How sequence changes in an antibody affect its predicted binding to a PqqD family protein

The target is a PqqD family protein from bacteria.

Target sequence: MKAQEAVVFTDLDDGSAVLLHLDNKFYYSLNESGSFMWQLIEKNDGAMSKEKLVEALCEQFDVSPDQAQSDVSEFIEDLTREGLISVKSDS

Starting antibody Fv, heavy and light chains: VH: EVQLVESGGGLVQPGRSLRLSCAASGFTFNFYPMHWARQVPGKGLEWVSGIINTGGLIEYADSVKGRFAMSRDNAKNSLYLEMNSLRTEDTALYYCAKFIIPFGYLSPITIDVWGQGTTVTVSS VL: DIQMTQSPSSLSASVGDRVTITCRASQSIRIYLSWYQQKPGKAPKLLINSASTLQSGVPPWFSGSGSGTDFTLTISSLQPEDFATYYCQQNRPLPYTFGQGTKVEIK

Predicted structure:
């Protein structure tokens, strides 16, 4: 999955962040775990997967694998719906 | 405690200029996008402009674009609105505003802290 | 721009009444809607974010509901301090836009 180029990321001082989609002018906020996942997606430029995000979330936060899987799926659904990422149908 | 204190309002004639200031305290100003909004007598609340934390991107309402210039000075914890070519419809109470930290891993952004406002009256 | 239409523009009510204010968006904003309370001479105060999330310190007799285009603010039992003007605001695309307000007055 790949972050859209038109999205500006800004860190906040409490570990949260803001996204601005320049094309549609939507502002979004990310909590600490959302910011963490977004940065991984952005850094890996299309190489990040749901499975890797679940692993990373469990390593960084006190969350069960089942809860992490649910949270990652919801997060990716939300990001895709808002046009903040593109998900390649490759395999 | 977050505080936003606006100043610089007054009575001016159409075509003149004013510069509004907002002094911010109680939070790390240079991390936050900031906004101006106004309350127009008889018409209610209207968003005017917004600026990202770095100052590199500024957006304006169509009604003020080309006449108003928003800026920020992160070293002074200050937000500014330079209002040129003022019109009678710009008469309003002007608010400096800050948004809140979100709850979810992806959430909408909204304005949670408003200053008390500074009054601008544009009248012949 | 997204137009926000509130109904009613004003209402008269007594302490203890259930008050319902509606807000309609000209196109879908999903849940990206906020409700504000404003008392005379004061700045707006955020009550509800994301259509239904009560802000800290907001009394429990306030609630919000809705998604898409139709939203409702409910005051289940009106208190003396709740006589004010209420605004909805969409916060999805810029420019952010507000409803015209609903003034809640004492009967």

Every structure and every outcome here was computed, with binding judged by a model's view of the interface and nothing measured in a lab. Residues are numbered sequentially along each chain.

The first step pairs two substitutions, heavy Pro102Glu and light Tyr96Pro, in the starting design, which is the first incumbent (the best design so far). Heavy Pro102, in CDR-H3, packs against the target's Ser29 and Leu30, while light Tyr96, in CDR-L3, only grazes the target's Tyr27. Together they are predicted to be strongly harmful, and the incumbent stays. The model places neither new residue reliably. A charged Glu probably suits the spot beside Leu30 less than Pro, but the pair can't be separated.

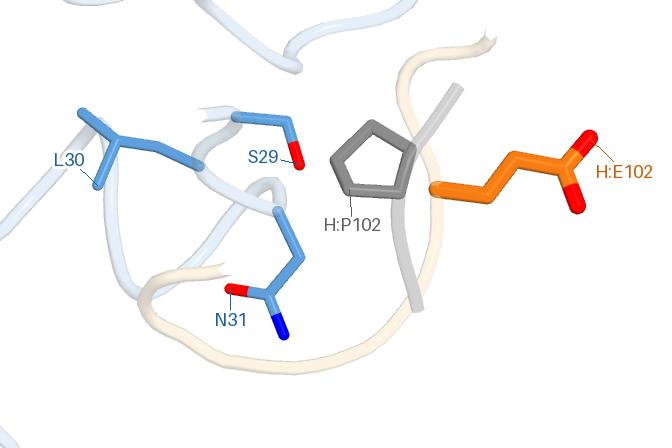
Heavy Pro102Glu, with the old side chain in gray, the new one in orange and the target's Ser29, Leu30 and Asn31 in blue. The close-ups each come from a single predicted structure, whose polar contacts are dashed; the text counts only contacts that most of the models share.

The next step is heavy Ser107Asn, also in CDR-H3. Ser107 works through its backbone, which hydrogen-bonds with the target's Ser29. The substitution is predicted to diminish binding severely, so it is dropped. Asn107 has no dependable position in the model. Its larger side chain may disturb a stretch where the backbone does the work.

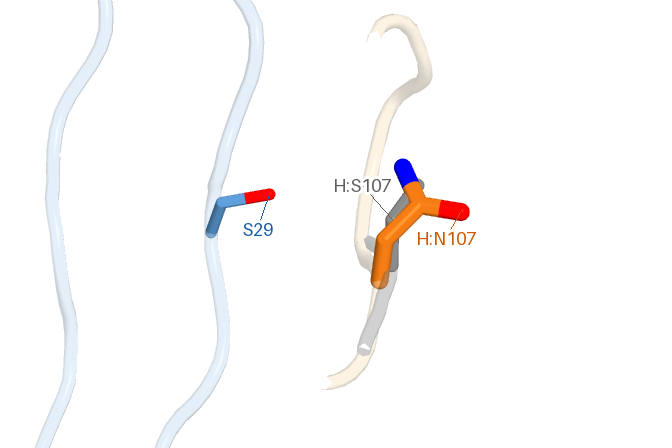
Heavy Ser107Asn beside the target's Ser29.

Light Leu94Ile follows, in CDR-L3. Leu94 shares a backbone-to-backbone hydrogen bond with the target's Lys25 and packs on that same residue. The swap is predicted to be harmless, no better and no worse, and the incumbent keeps Leu. Ile94 retains both contacts and also reaches the target's Tyr27, as might be expected from a side chain of equal size and similar greasiness.

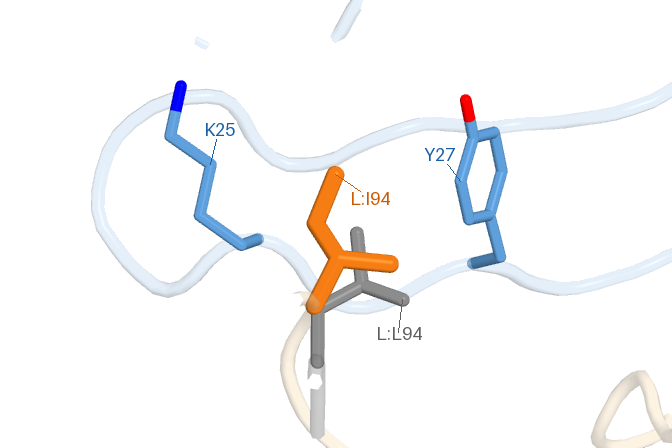
Light Leu94Ile near the target's Lys25 and Tyr27.

The same position is then changed to an aromatic residue, light Leu94Tyr, with Leu94 still holding Lys25 as before. This one is computed to be unfavorable, and Leu stays. The model gives Tyr94 no trustworthy placement, so there are no new contacts to read. The bulk of the ring is a plausible cause.

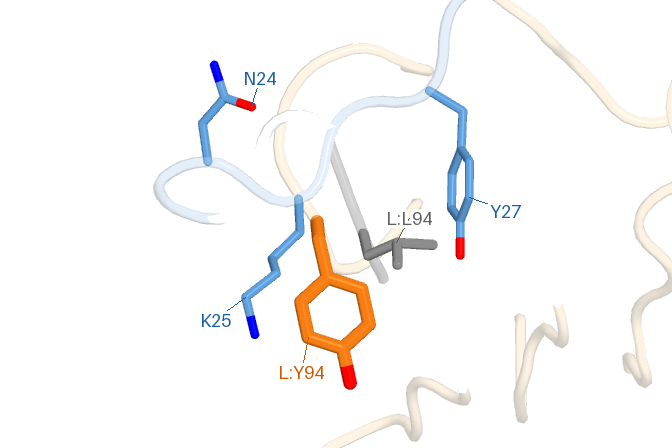
Light Leu94Tyr near the target's Asn24, Lys25 and Tyr27.

Heavy Leu106Val turns to the tip of CDR-H3. Leu106 packs against the target's Tyr28, Leu30, Phe75, Asp78, Leu79 and Leu84, a largely hydrophobic set. Shortening it is predicted to diminish binding, and the incumbent is unchanged. Val106 keeps every one of those neighbors except Leu84, and heavy Tyr105 gains a backbone pairing with the target's Asn31. The smaller side chain probably fills the site less well.

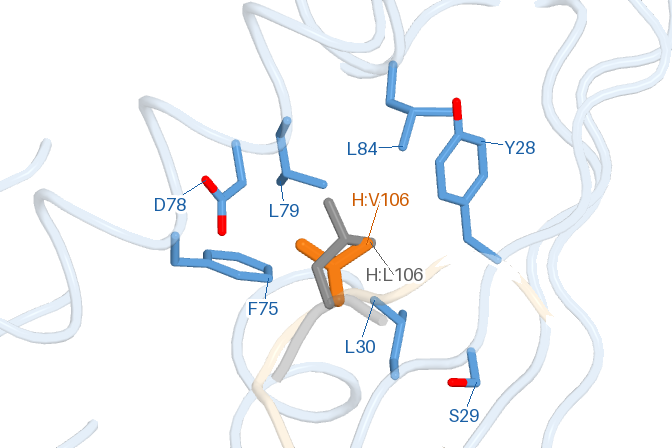
Heavy Leu106Val among the target's Tyr28, Ser29, Leu30, Phe75, Asp78, Leu79 and Leu84.

Heavy Leu106Trp tests the opposite direction at the same site, starting from the same six contacts. It, too, is computed to be unfavorable, and Leu106 remains. Trp106 gains a hydrogen bond to the target's Asp78 and touches Glu82, but loses Leu30 and Leu84. Elsewhere, light Leu94 loses its backbone bond with Lys25. The large ring system seems to be too big to settle without shifting its surroundings.

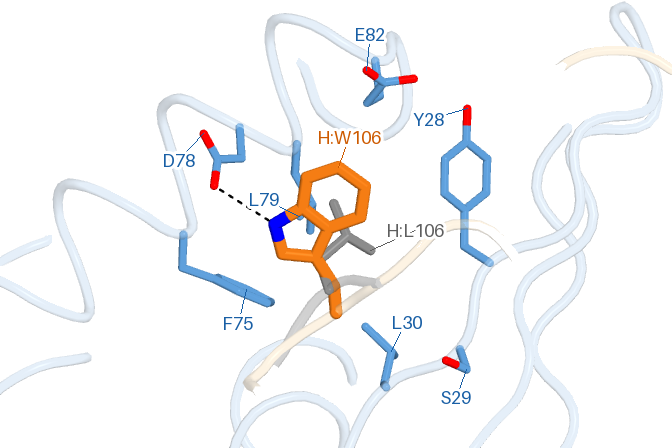
Heavy Leu106Trp among the target's Tyr28, Ser29, Leu30, Phe75, Asp78, Leu79 and Glu82.

Next come heavy Phe31Asn and heavy Tyr105His together. Phe31, in CDR-H1, packs on the target's Leu12 and Asp13; Tyr105, in CDR-H3, packs on Asp71 and Phe75. The pair is predicted to boost binding, and both substitutions carry forward into a new incumbent. Asn31 still touches Leu12, while His105 hydrogen-bonds to Asn31, Ser33 and Asp71 of the target and packs on Met37, Asp71 and Phe75. Both new side chains are smaller than the old ones, which may ease the fit, though nothing shows which one matters.

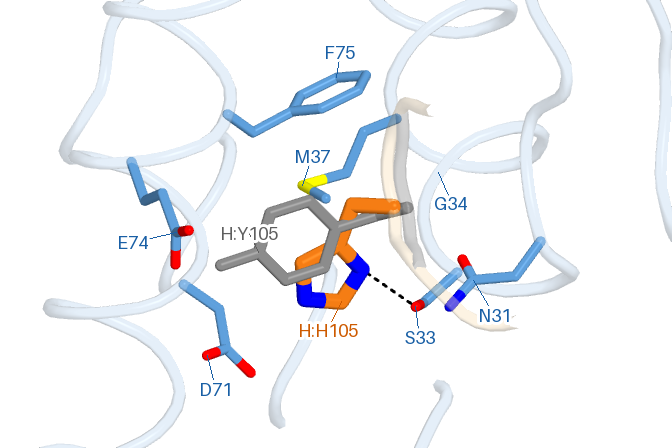
Heavy Tyr105His near the target's Asn31, Ser33, Gly34, Met37, Asp71, Glu74 and Phe75.

Light Pro93Ala is a small trim in CDR-L3, where Pro93 packs on the target's Phe26. It is predicted to be helpful, so Ala93 joins the incumbent. Ala93 still packs on Phe26, yet several heavy-chain contacts disappear, including those of Asn31 and Ile101 with the target's Leu12. The contacts therefore don't explain the gain.

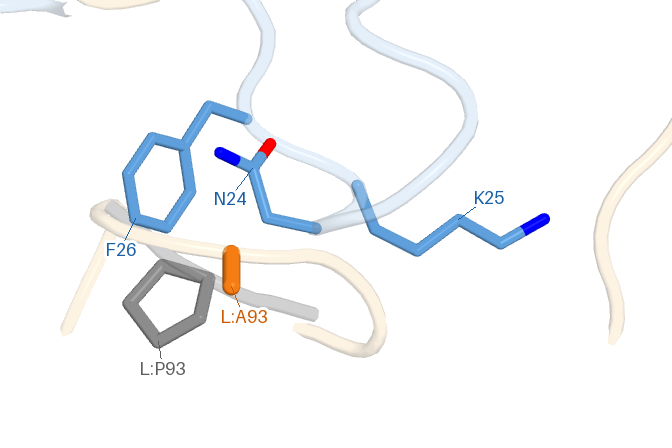
Light Pro93Ala near the target's Asn24, Lys25 and Phe26.

Light Leu94Ile returns in this new setting, where Leu94 keeps its backbone bond with Lys25 but now packs on the target's Tyr27. This time the substitution is predicted to be harmful, and Leu is retained. Ile94 shows the same two contacts, and heavy Ser107 even gains a backbone hydrogen bond to Ser29, so the contact list gives no reason for the drop.

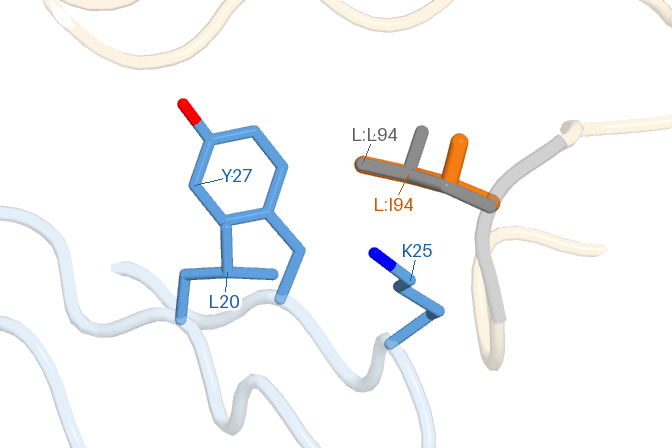
Light Leu94Ile near the target's Leu20, Lys25 and Tyr27.

The following step joins light Arg30Ile to light Leu94Ile. Arg30, in CDR-L1, forms a salt bridge with the target's Glu82 and packs on Arg81, despite the like charge there; Leu94 is as just described. The double change is predicted to diminish binding severely, and neither part is kept. Ile30 merely brushes Glu82, while Ile94 keeps its backbone bond. Because Leu94Ile alone fared less badly, losing the positive charge opposite Glu82 probably adds to the cost.

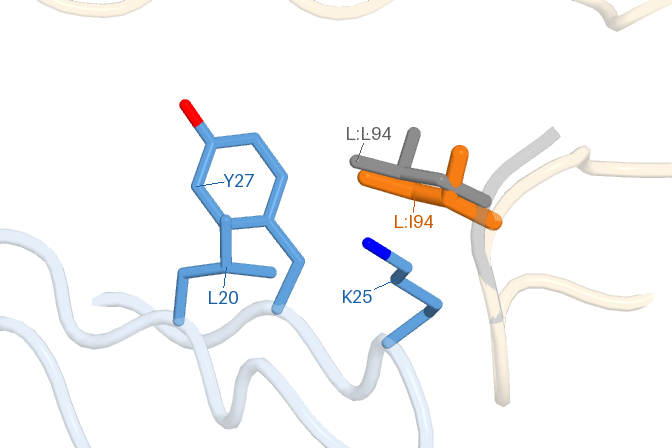
Light Leu94Ile near the target's Leu20, Lys25 and Tyr27, from the step that also changes light Arg30.

Heavy Pro33Tyr and heavy Leu57Ile are made together. Pro33, in CDR-H1, packs on the target's Leu12 and Val18, and Leu57, in CDR-H2, packs on Leu20. The result is computed to be strongly unfavorable, leaving the incumbent in place. Tyr33 trades Leu12 for Tyr27, Ile57 loses Leu20, and nearby heavy Ile52, Asn53 and Ile101 each lose a contact. The much larger Tyr may be crowding its neighbors, but the two changes aren't separated.

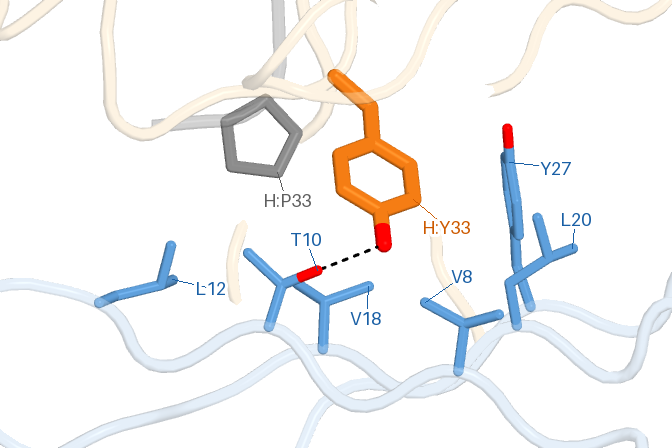
Heavy Pro33Tyr near the target's Val8, Thr10, Leu12, Val18, Leu20 and Tyr27.

Light Leu94Gln puts a polar side chain where Leu94 bonds to Lys25 through its backbone and packs on Tyr27. It is predicted to be very harmful, and Leu stays again. Gln94 has only faint contact with Lys25 and Tyr27, and the backbone bond is gone. A polar side chain is likely a poorer partner for Tyr27 than a hydrophobic one.

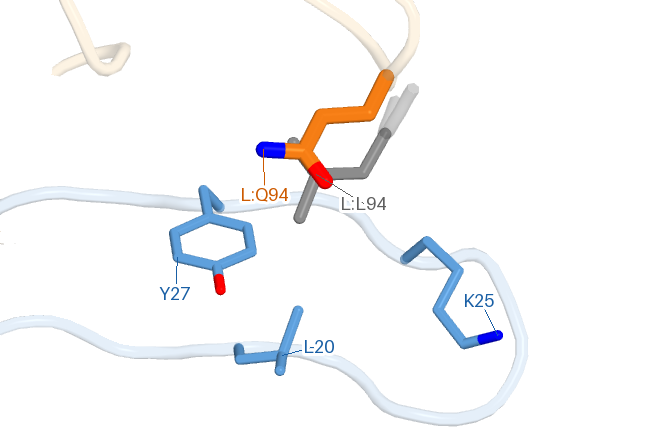
Light Leu94Gln near the target's Leu20, Lys25 and Tyr27.

Heavy His105Pro and heavy Ser107Gly come as a pair. His105 hydrogen-bonds to the target's Asn31 and Ser33, pairs with Asn31 through its backbone, and packs on Met37, Asp71 and Phe75; Ser107 pairs with Ser29 through its backbone. The combination is predicted to boost binding, and both changes enter the incumbent. Pro105 gives up the side-chain hydrogen bonds but keeps Phe75 and the backbone pairing, and Gly107 holds Ser29 by backbone alone. Perhaps compact residues suit this loop, though the credit can't be divided.

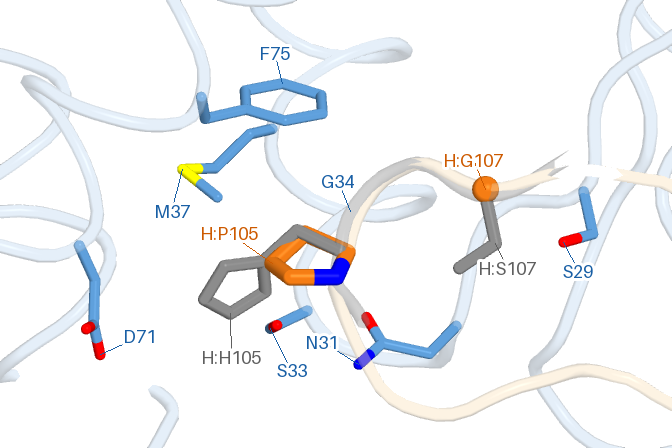
Heavy His105Pro and Ser107Gly near the target's Ser29, Asn31, Ser33, Gly34, Met37, Asp71 and Phe75.

Heavy Thr54Asn and heavy Gly56Ser both fall in CDR-H2. Thr54 packs on the target's Thr10, whereas Gly56 has no lasting contact with the target. Together they are computed to be unfavorable, and the incumbent holds. Asn54 loses Thr10, Ser56 gains nothing, and heavy Ile52 loses its contacts with Leu20 and Tyr27. The loop may have shifted, but which substitution is responsible is unclear.

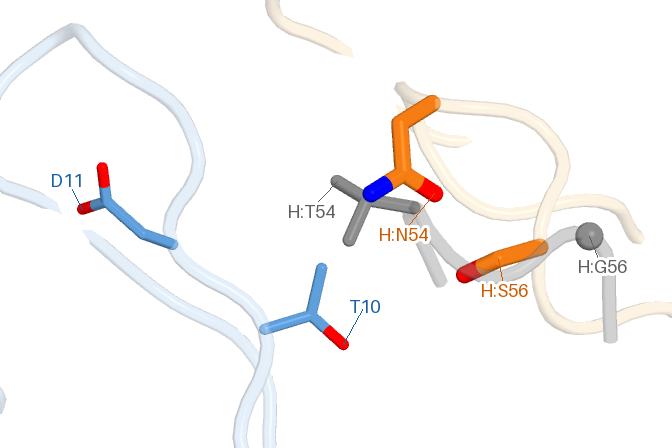
Heavy Thr54Asn and Gly56Ser near the target's Thr10 and Asp11.

Light Arg30Ile plus light Leu94Ile is tried again on the updated incumbent, where Arg30 still bridges to Glu82 and Leu94 still bonds to Lys25 and packs on Tyr27. The pair is again predicted to be strongly harmful and is left out. Ile94 preserves its contacts, but Ile30 hardly meets Glu82. The lost charge pairing is the likeliest reason.

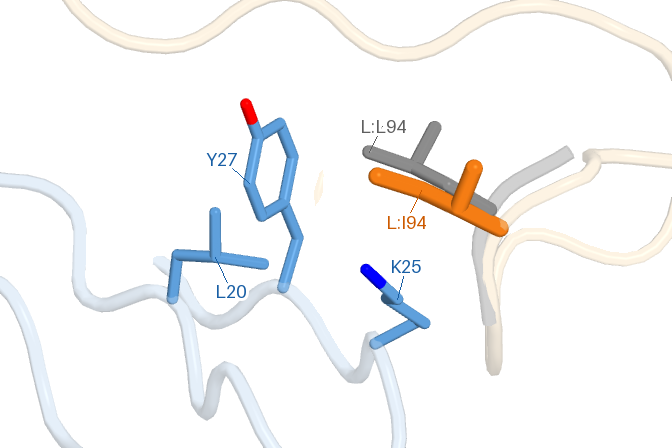
Light Leu94Ile near the target's Leu20, Lys25 and Tyr27, from the step repeated with light Arg30Ile.

Heavy Leu57Val is combined with light Tyr32His. Leu57 only skims the target's Leu20 and Leu22, while light Tyr32, in CDR-L1, packs on Tyr28 and Glu82. This step is predicted to diminish binding severely, so both original residues stay. Val57 still just skims Leu20, and His32 keeps Tyr28 but loses Glu82. The smaller ring may cover less of the target, although Leu57Val could also contribute.

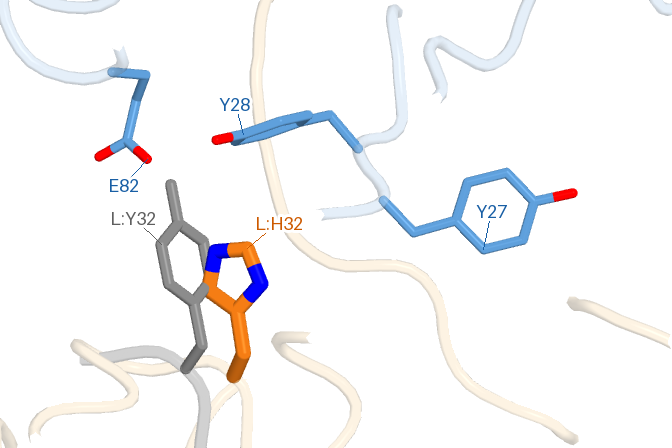
Light Tyr32His near the target's Tyr27, Tyr28 and Glu82.

Heavy Tyr32Ala and heavy Gly107Ser come next. Heavy Tyr32, in CDR-H1, packs on the target's Leu12, and Gly107 holds Ser29 through its backbone. The pair is predicted to be harmless, with no real change, and the incumbent remains as it was. Ala32 scarcely meets Leu12, while Ser107 makes the same backbone hydrogen bonds as Gly, which fits a position where a small side chain is enough.

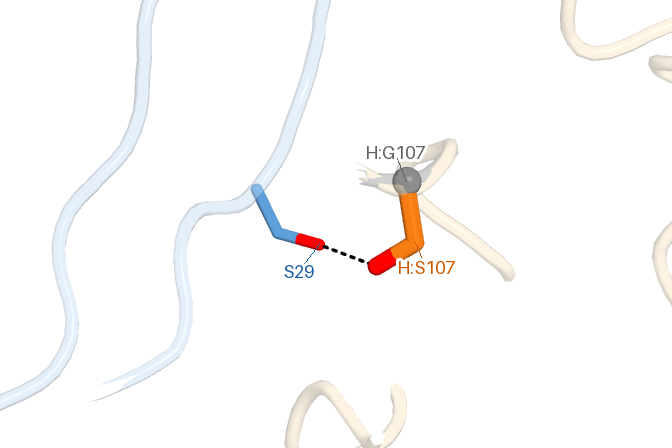
Heavy Gly107Ser beside the target's Ser29.

Heavy Tyr32Asp and heavy Leu106Met are the last pair. Tyr32 packs on Leu12, and Leu106 still has all six of its original neighbors. The step is computed to be unfavorable, and neither substitution is adopted. Asp32 nearly loses Leu12, Met106 loses Leu84, and heavy Asn30 gains a hydrogen bond to Asp13. A charge facing Leu12 may hurt, or Met may fit less well than Leu; the step can't tell these apart.

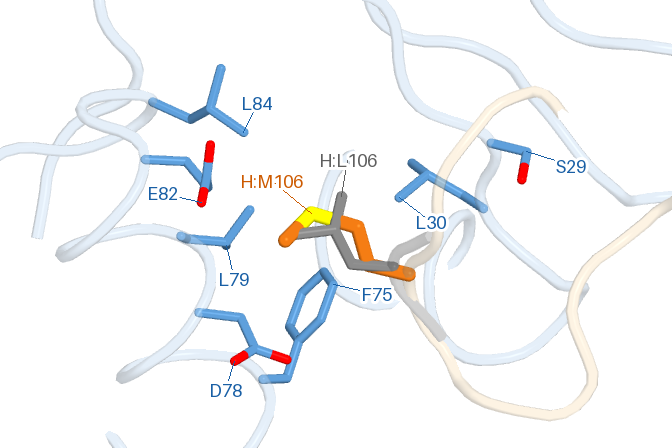
Heavy Leu106Met among the target's Ser29, Leu30, Phe75, Asp78, Leu79, Glu82 and Leu84.

The overall best is therefore the incumbent from the His105Pro/Ser107Gly step. Relative to the start it carries heavy Phe31Asn, Tyr105Pro and Ser107Gly and light Pro93Ala, and it is predicted to bind far better.

Final antibody Fv, heavy and light chains: VH: EVQLVESGGGLVQPGRSLRLSCAASGFTFNNYPMHWARQVPGKGLEWVSGIINTGGLIEYADSVKGRFAMSRDNAKNSLYLEMNSLRTEDTALYYCAKFIIPFGPLGPITIDVWGQGTTVTVSS VL: DIQMTQSPSSLSASVGDRVTITCRASQSIRIYLSWYQQKPGKAPKLLINSASTLQSGVPPWFSGSGSGTDFTLTISSLQPEDFATYYCQQNRALPYTFGQGTKVEIK

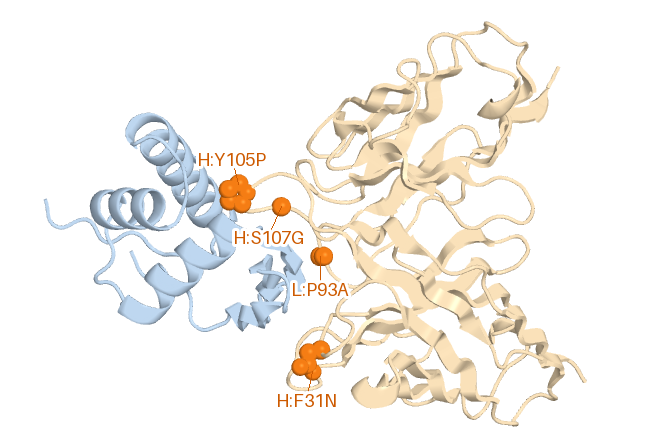
The whole final complex, with the target in pale blue, the binder in pale orange and the side chains that differ from the start as orange spheres.

What this target wants, as far as the predictions go, starts with heavy Leu106. The hydrophobic site around Tyr28, Leu30, Phe75, Leu79 and Leu84 favors Leu; Val and Trp each score worse alone, and Met scores worse alongside another change. At heavy 107, the backbone bonds to Ser29 matter, so keep the residue small: Gly and Ser look acceptable, Asn does not. Heavy 105 appears to accept a compact Pro that keeps Phe75, though its gains always came with a second change.

On the light chain, the predictions favor Leu at 94, against Lys25 and Tyr27. Ile ranges from neutral to harmful, and Tyr and Gln are worse. Keep a positive charge at light 30 to face Glu82, and probably Tyr at light 32. Ala at light 93 is favored over Pro, for reasons the contacts don't show.

More tentatively, since only paired changes tested them, avoid a charge at heavy 102, a bulky residue at heavy 33, and changes to heavy Thr54 and Gly56 together. Heavy Tyr32 looks replaceable by Ala, but Asp there is a risk.